Q: The site on this HPt domain-containing protein, from an unclassified Caulobacter, mixes greasy leucines and phenylalanines with arginines and histidines. How does a small helical binder cover the one kind while satisfying the other?

The target: MSVDDCSTWGRLTSLPSRSIRHCWLRTFAPRLRAAMVNDPLAPLRARFTQRCVDDIATLRSLLNQDEVVRREPLRLLVHGLSGIAGSFGHASLSALAGDMDYALTQDQLVSDEKLSELVTALERIISEALGSEEP

The starting binder, 70 residues: MSEETKEKIRKMFRPLYESLFKKSGLPYSEENYEFIAETILEAFEDVDDPEEVMKIMKKVLKALIKQMKQ

In silico complex, binder last:
Amino acid sequence: MSVDDCSTWGRLTSLPSRSIRHCWLRTFAPRLRAAMVNDPLAPLRARFTQRCVDDIATLRSLLNQDEVVRREPLRLLVHGLSGIAGSFGHASLSALAGDMDYALTQDQLVSDEKLSELVTALERIISEALGSEEP
Amino acid sequence: MSEETKEKIRKMFRPLYESLFKKSGLPYSEENYEFIAETILEAFEDVDDPEEVMKIMKKVLKALIKQMKQ
């Protein structure tokens, strides 16, 4: 039994870490597998929502950094997001992330306003995902 | 699931993903491949049968491709 990975409670903070995120997905795996009867993509949708939560935390950290310093971490984040978001019907998010990826590839800087726009788009997706779980 | 079993599954899954996406006219994305693989391997970590996990991955891929083409 792999419960030992989830028993490290002394490190919990107000925001989930990647380690805590792993424990949450493993803990919910039986429910997600049961949901696959009606939606084969249920585990993927759940993990995408968690990725959005994680990306918001990263983006808020990057807003505290210099525009030149944050360029490469931001590019990696938006490159990944652009590649994944469209698969789940989030064409607007994929396009926004892709435009930012392209701009950063062209050695342009991305403003605080643009990062905040991305955060807002991710928050909307999370809100919609949590609302649909409550019927 | 052992790390050896996970590696076996990844070796079988990558060509399946590439073939199905190419056949469907969808672009390859390494980020998407990793996202799908990590998600399913984690969700089925207590299953140590590569063939059973691959059946699940085939169903997941077909459903994803259908969604992407809508």
């Amino acid at each position: 039994m792999s419960v030992d990975d989830c028993s490290t409670w002394g490190r919990l903070t107000s925001l989930p870490s990647r380690s805590i995120r792993h424990c949450w997905l493993r803990t919910f795996a039986p429910r997600l597998r049961a949901a696959m009867v009606n939606d084969p993509l249920a585990p993927l949708r759940a993990r995408f929502t968690q990725r959005c939560v994680d990306d918001i935390a990263t983006l808020r950290s990057l807003l505290n950094q210099d525009e030149v310093v944050r360029r490469e971490p931001l590019r990696l984040l938006v490159h990944g997001l652009s590649g994944i978001a469209g698969s789940f019907g989030h064409a607007s998010l994929s396009a926004l992330a892709g435009d930012m990826d392209y701009a950063l590839t062209q050695d342009q800087l991305v403003s605080d306003e643009k990062l905040s726009e991305l955060v807002t788009a991710l928050e909307r997706i999370i809100s919609e995902a949590l609302g649909s779980e409550e019927p | 699931m052992s790390e050896e079993t996970k590696e076996k599954i990844r070796k079988m899954f990558r060509p399946l993903y590439e073939s199905l996406f190419k056949k469907s006219g969808l672009p390859y994305s390494e980020e998407n491949y990793e996202f799908i693989a990590e998600t399913i391997l984690e969700a089925f970590e207590d299953v140590d049968d590569p063939e059973e996990v691959m059946k699940i991955m085939k169903k997941v891929l077909k459903a994803l491709i259908k969604q992407m083409k809508q």

A: Its second and third helices lie against the site, with binder F35 packed among target L44, R47, F48, I84 and F88. All structures and outcomes here are computed, with no laboratory measurement behind them.

Q: The first step mutates the binder with S29Q and E38Y. The old residues graze target G83 and R47, respectively. Is the variant predicted to bind more tightly than the start?

A: No, less tightly. Q29 still grazes G83, and Y38 packs on R47. Losing an acid near that arginine may hurt, but the mutations aren't separated. The start remains the working design.

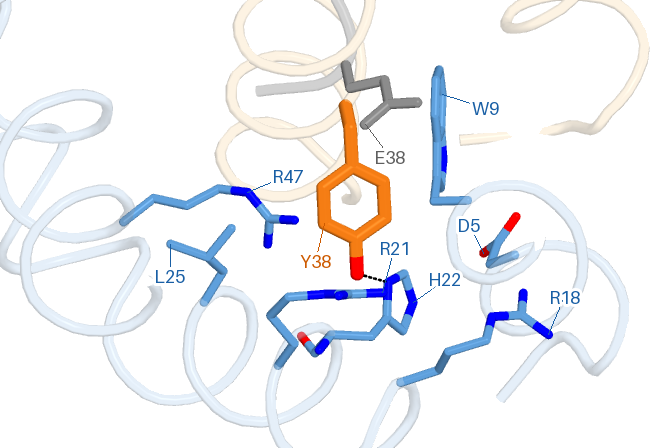
E38Y near target R47, with the old side chain gray, the new one orange and target residues blue. Only one of the repeated predictions is pictured each time, with dashes for its possible hydrogen bonds; the discussion ignores those that don't recur across predictions.

Q: Binder T39 packs on target P43, L44 and R47. Tighter or looser after T39E?

A: Far looser, by prediction. E39 gains a salt bridge with R47 but loses P43. A charge probably sits badly against these nonpolar side chains.

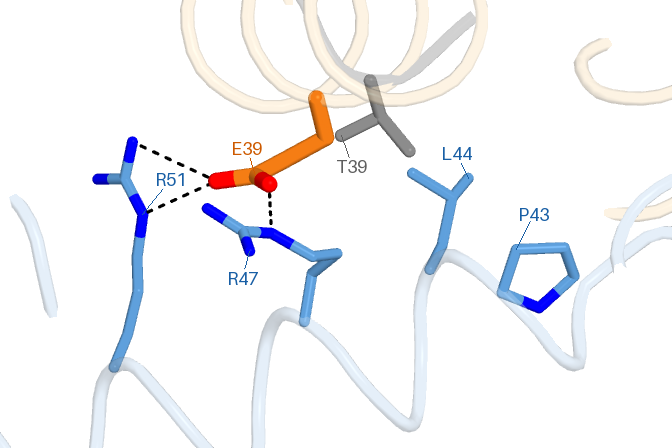
T39E with target P43, L44 and R47.

Q: Binder A43 brushes target R33 and P43, and binder V60 brushes target M36, P40, L41 and L44. Claim: A43Y with V60M makes a better binder. Agree?

A: Disagree; it is predicted to bind far worse. Y43 packs on target A29, L32 and P43 and makes a backbone hydrogen bond to R33. M60 packs on target M36, P43 and L44, while binder E31 leaves target G80. Either larger side chain might push the binder out of position.

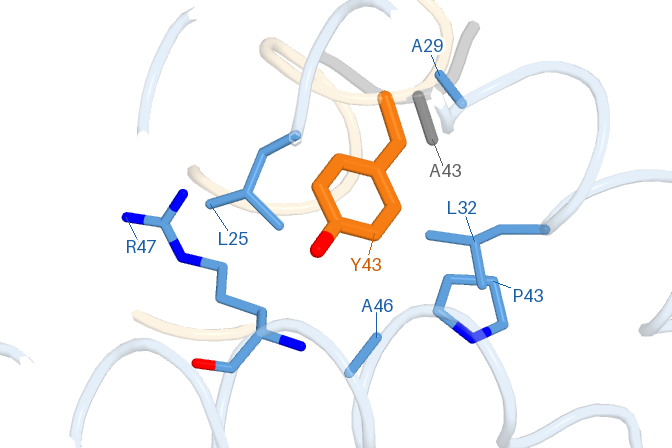
A43Y with target A29, L32 and P43.

Q: Binder E31 hydrogen-bonds to target H79 and packs on G80. Binder Q67 packs on target L41 and hydrogen-bonds to R45 and the S87 backbone. Do E31Y and Q67R tighten binding?

A: No, the model has it weakening. Y31 packs on H79 and G80 without the hydrogen bond. R67 keeps L41 and bonds to the target's F88 backbone, but brings positive charge close to R45. Either change could be responsible.

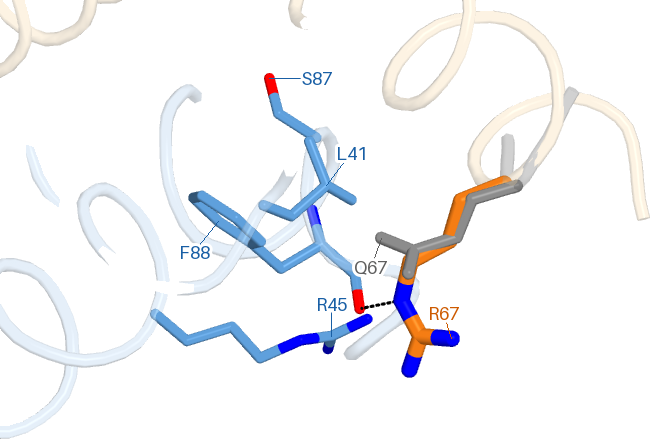
Q67R with target L41, R45, S87 and F88.

Q: Binder D46, in a loop, forms a salt bridge with target R33. Tighter or looser after D46W?

A: Looser, as modelled. W46 packs on target A29 and R33, which apparently doesn't repay the lost charge pair.

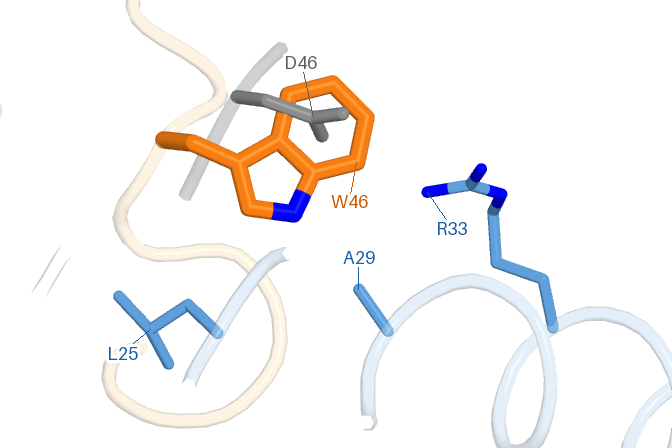
D46W with target A29 and R33.

Q: Back to binder V60 and its light contact with target M36, P40, L41 and L44. Claim: V60W improves binding. Agree?

A: Disagree; the prediction is far worse. The binder can't be placed reliably, so there are no contacts to interpret. Tryptophan may simply be too big here.

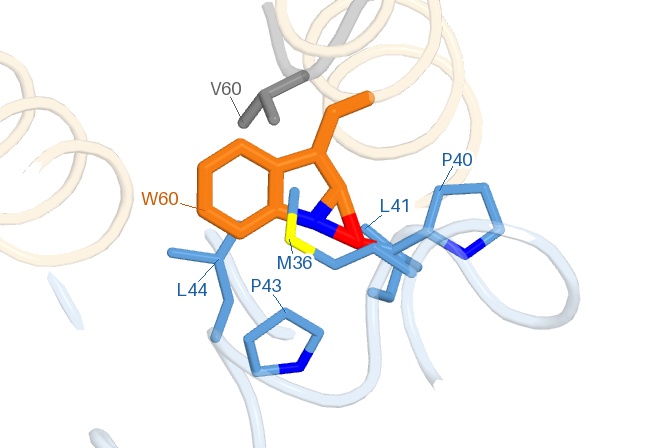
V60W with target M36, P40, L41 and L44.

Q: Does V60A, shrinking that same valine, give a tighter complex?

A: No, a looser one is predicted. A60 skims the same four residues, and binder I56 now packs on target M36. Valine perhaps fills a small space that alanine leaves partly empty and larger residues overcrowd.

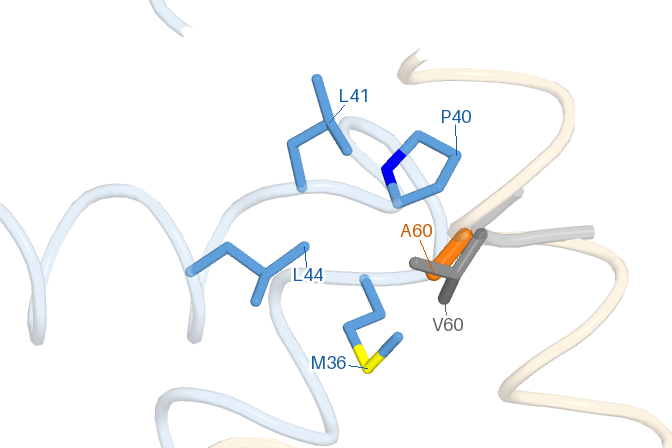
V60A with target M36, P40, L41 and L44.

Q: Binder E38 only grazes target R47. Tighter or looser after E38D?

A: Neither, really, in the prediction. D38 makes no lasting target contact, but there was probably little to lose, and the charge is unchanged. The working design keeps E38.

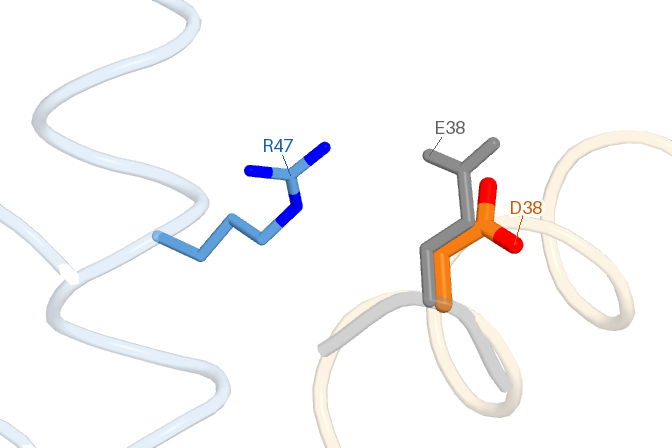
E38D with target R47.

Q: Binder E31 contacts target H79 and G80, and binder E38 lies near R47. Claim: E31K with E38Q binds better. Agree?

A: Disagree; it is expected to bind worse. K31 only brushes H79 and G80, and Q38 brushes R47. The lost hydrogen bond may matter, as may removing two acids facing an arginine-rich site.

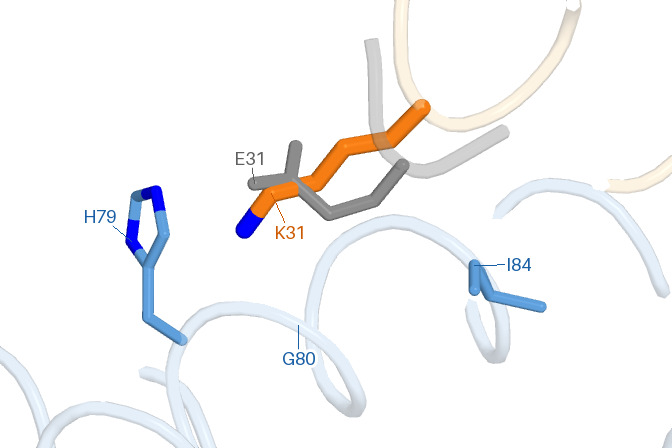
E31K with target H79, G80 and I84.

Q: Binder E42 forms a salt bridge with target R47, and binder A43 brushes target R33 and P43. Do E42D and A43V strengthen binding?

A: Yes, predicted binding is tighter. D42 keeps the bridge, hydrogen-bonds to target H22 and packs on H22 and L25. V43 packs on target A29 and makes a backbone hydrogen bond to R33. These compact residues seem to extend the interface without crowding it, though neither can be credited alone. Both enter the working design.

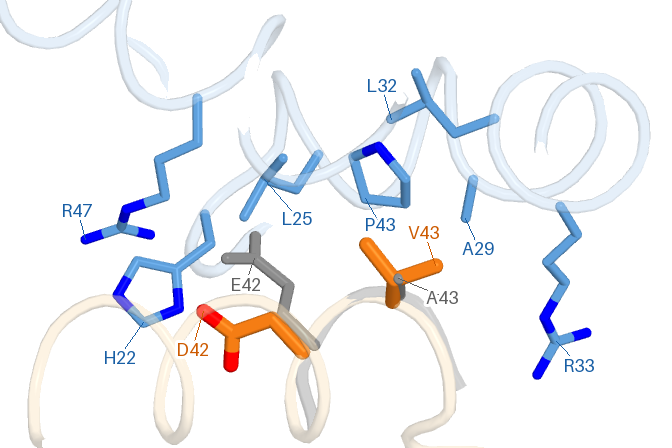
E42D and A43V with target H22, L25, A29, R33 and R47.

Q: Binder E31 now packs on target H79 and G80, still hydrogen-bonding to H79. Tighter or looser after E31F?

A: Looser, the model says. F31 keeps the packing but cannot make that bond, and binder S29 loses a hydrogen bond to the target's G83 backbone. As with tyrosine and lysine, losing the bond to H79 is a likely cost.

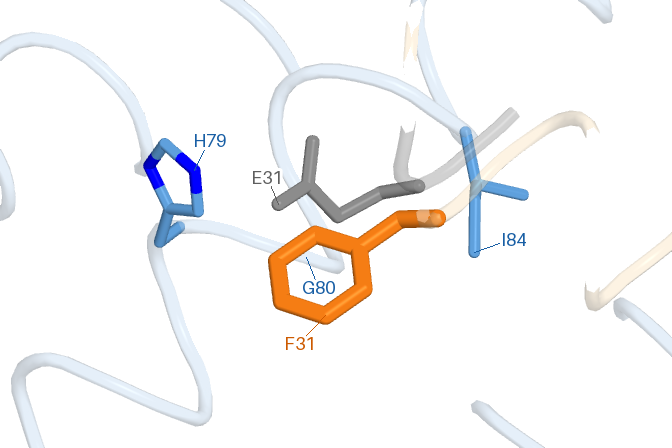
E31F with target H79, G80 and I84.

Q: Binder F35 packs on target L44, R47, F48, I84 and F88, and binder T39 on target P43, L44 and R47. Claim: F35W with T39E is an improvement. Agree?

A: Disagree; computed binding is far worse. W35 keeps the same partners, while E39 bridges to R47 but leaves P43 and L44. Other contacts shift: binder D42 gains a salt bridge with target R21, and binder E38 loses one with R47. T39E was already very costly alone, so tryptophan's own effect is unclear.

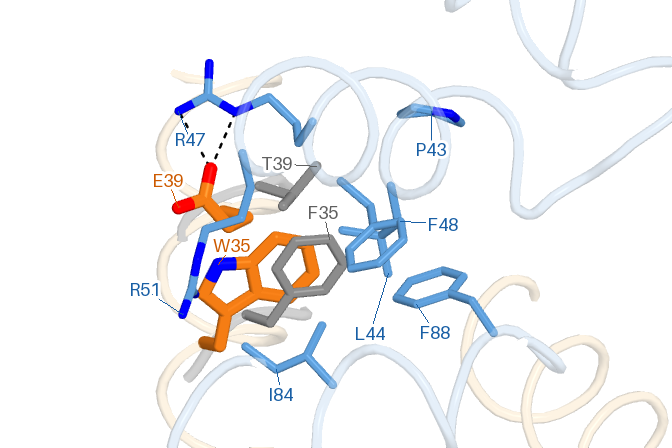
F35W and T39E with target L44, R47, F48, I84 and F88.

Q: Binder E31 bonds to target H79, and binder I36 packs on target L44. Do E31D and I36L beat the working design?

A: No, they are predicted to bind less tightly. L36 still packs on L44, but D31 touches only target G80. Aspartate keeps the charge yet seems too short to reach H79, although I36L may share the blame.

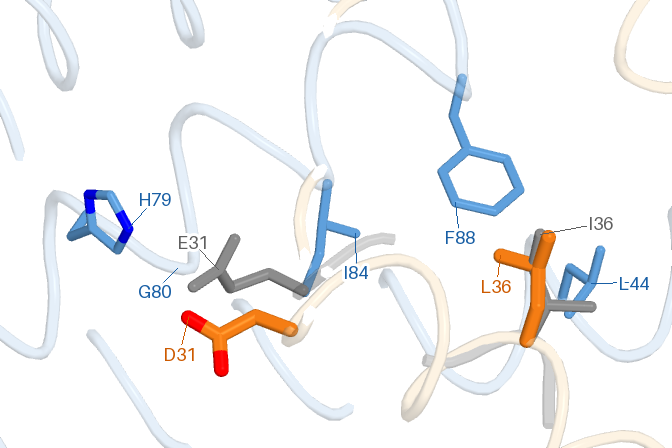
E31D and I36L with target L44, H79 and G80.

Q: Binder N32 hydrogen-bonds to target S87, and binder L64 packs on target L41 and S87. Tighter or looser after N32D with L64I?

A: Looser, by prediction. D32 keeps the bond, and I64 trades S87 for target L44. Binder S29 loses its bond to target G83, and binder E31 its packing on H79. The new charge or the altered branching may shift the fit.

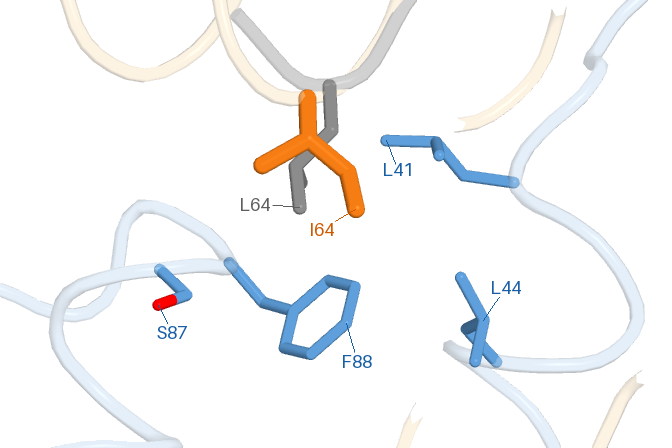
L64I with target L41, L44 and S87.

Q: Claim: N32L, replacing that asparagine bonded to target S87, makes a better binder. Agree?

A: Agree, it is modelled to bind better. Binder L32 packs on S87 instead, while binder I36 loses contact with target L44. A polar group must shed water to bond at an interface, so nonpolar packing may be the better bargain here. N32L joins the working design.

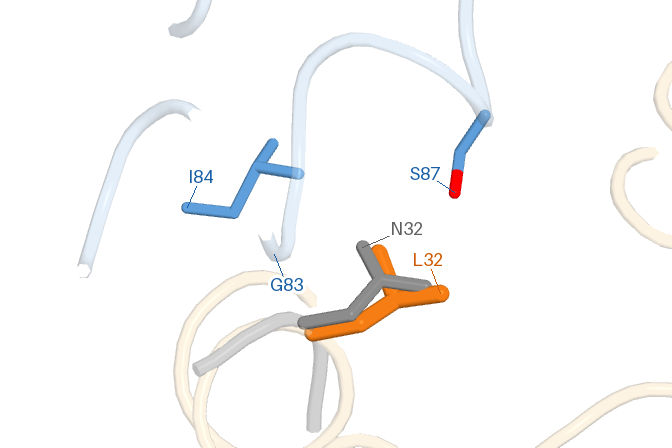
N32L with target G83, I84 and S87.

Q: Binder A63 packs on target P40 and L41. Does A63G bind more tightly?

A: No, about as tightly in the model. G63 only skims L41, and binder D42 comes off target L25. The contacts don't explain why this costs so little. A63 stays.

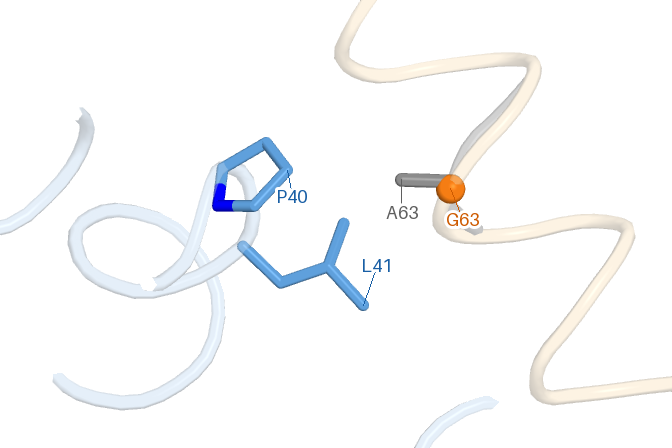
A63G with target P40 and L41.

Q: Which design comes out best overall?

A: The one carrying N32L, E42D and A43V. It is predicted to bind far better than the start, with a confidently modelled interface.

Its sequence: MSEETKEKIRKMFRPLYESLFKKSGLPYSEELYEFIAETILDVFEDVDDPEEVMKIMKKVLKALIKQMKQ

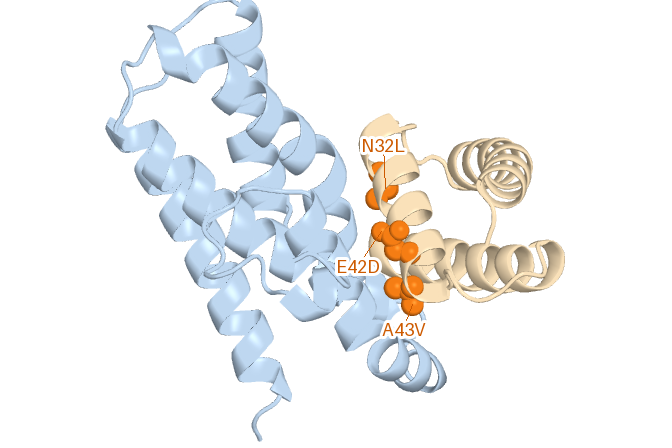
The final complex, with the target pale blue, the binder pale orange and side chains that differ from the start as orange spheres.

Q: So what does this target want from a binder?

A: The predictions favor a snug, uncharged center. Binder F35 sits among target L44, F48, I84 and F88, with T39 against P43 and L44. Binder V60 and L64 cover target L44 and L41, and leucine at binder position 32 covers S87. Further along, binder V43 and F44 meet target A29, R33 and M36, though valine's benefit is seen only together with D42.

Around that center, they favor well-placed polar groups: binder E31, long enough to reach target H79, D42 paired with R47, D46 paired with R33, and neutral Q67 bonded to R45. Binder positions 38 and 63 tolerate aspartate and glycine, respectively.

They argue against glutamate at binder position 39, resizing V60, and trading E31 or D46 for an aromatic ring. Tyrosine at 43 and arginine at 67 are also suspect, though each appears only in a pair. An added contact, even a salt bridge, does not guarantee tighter predicted binding.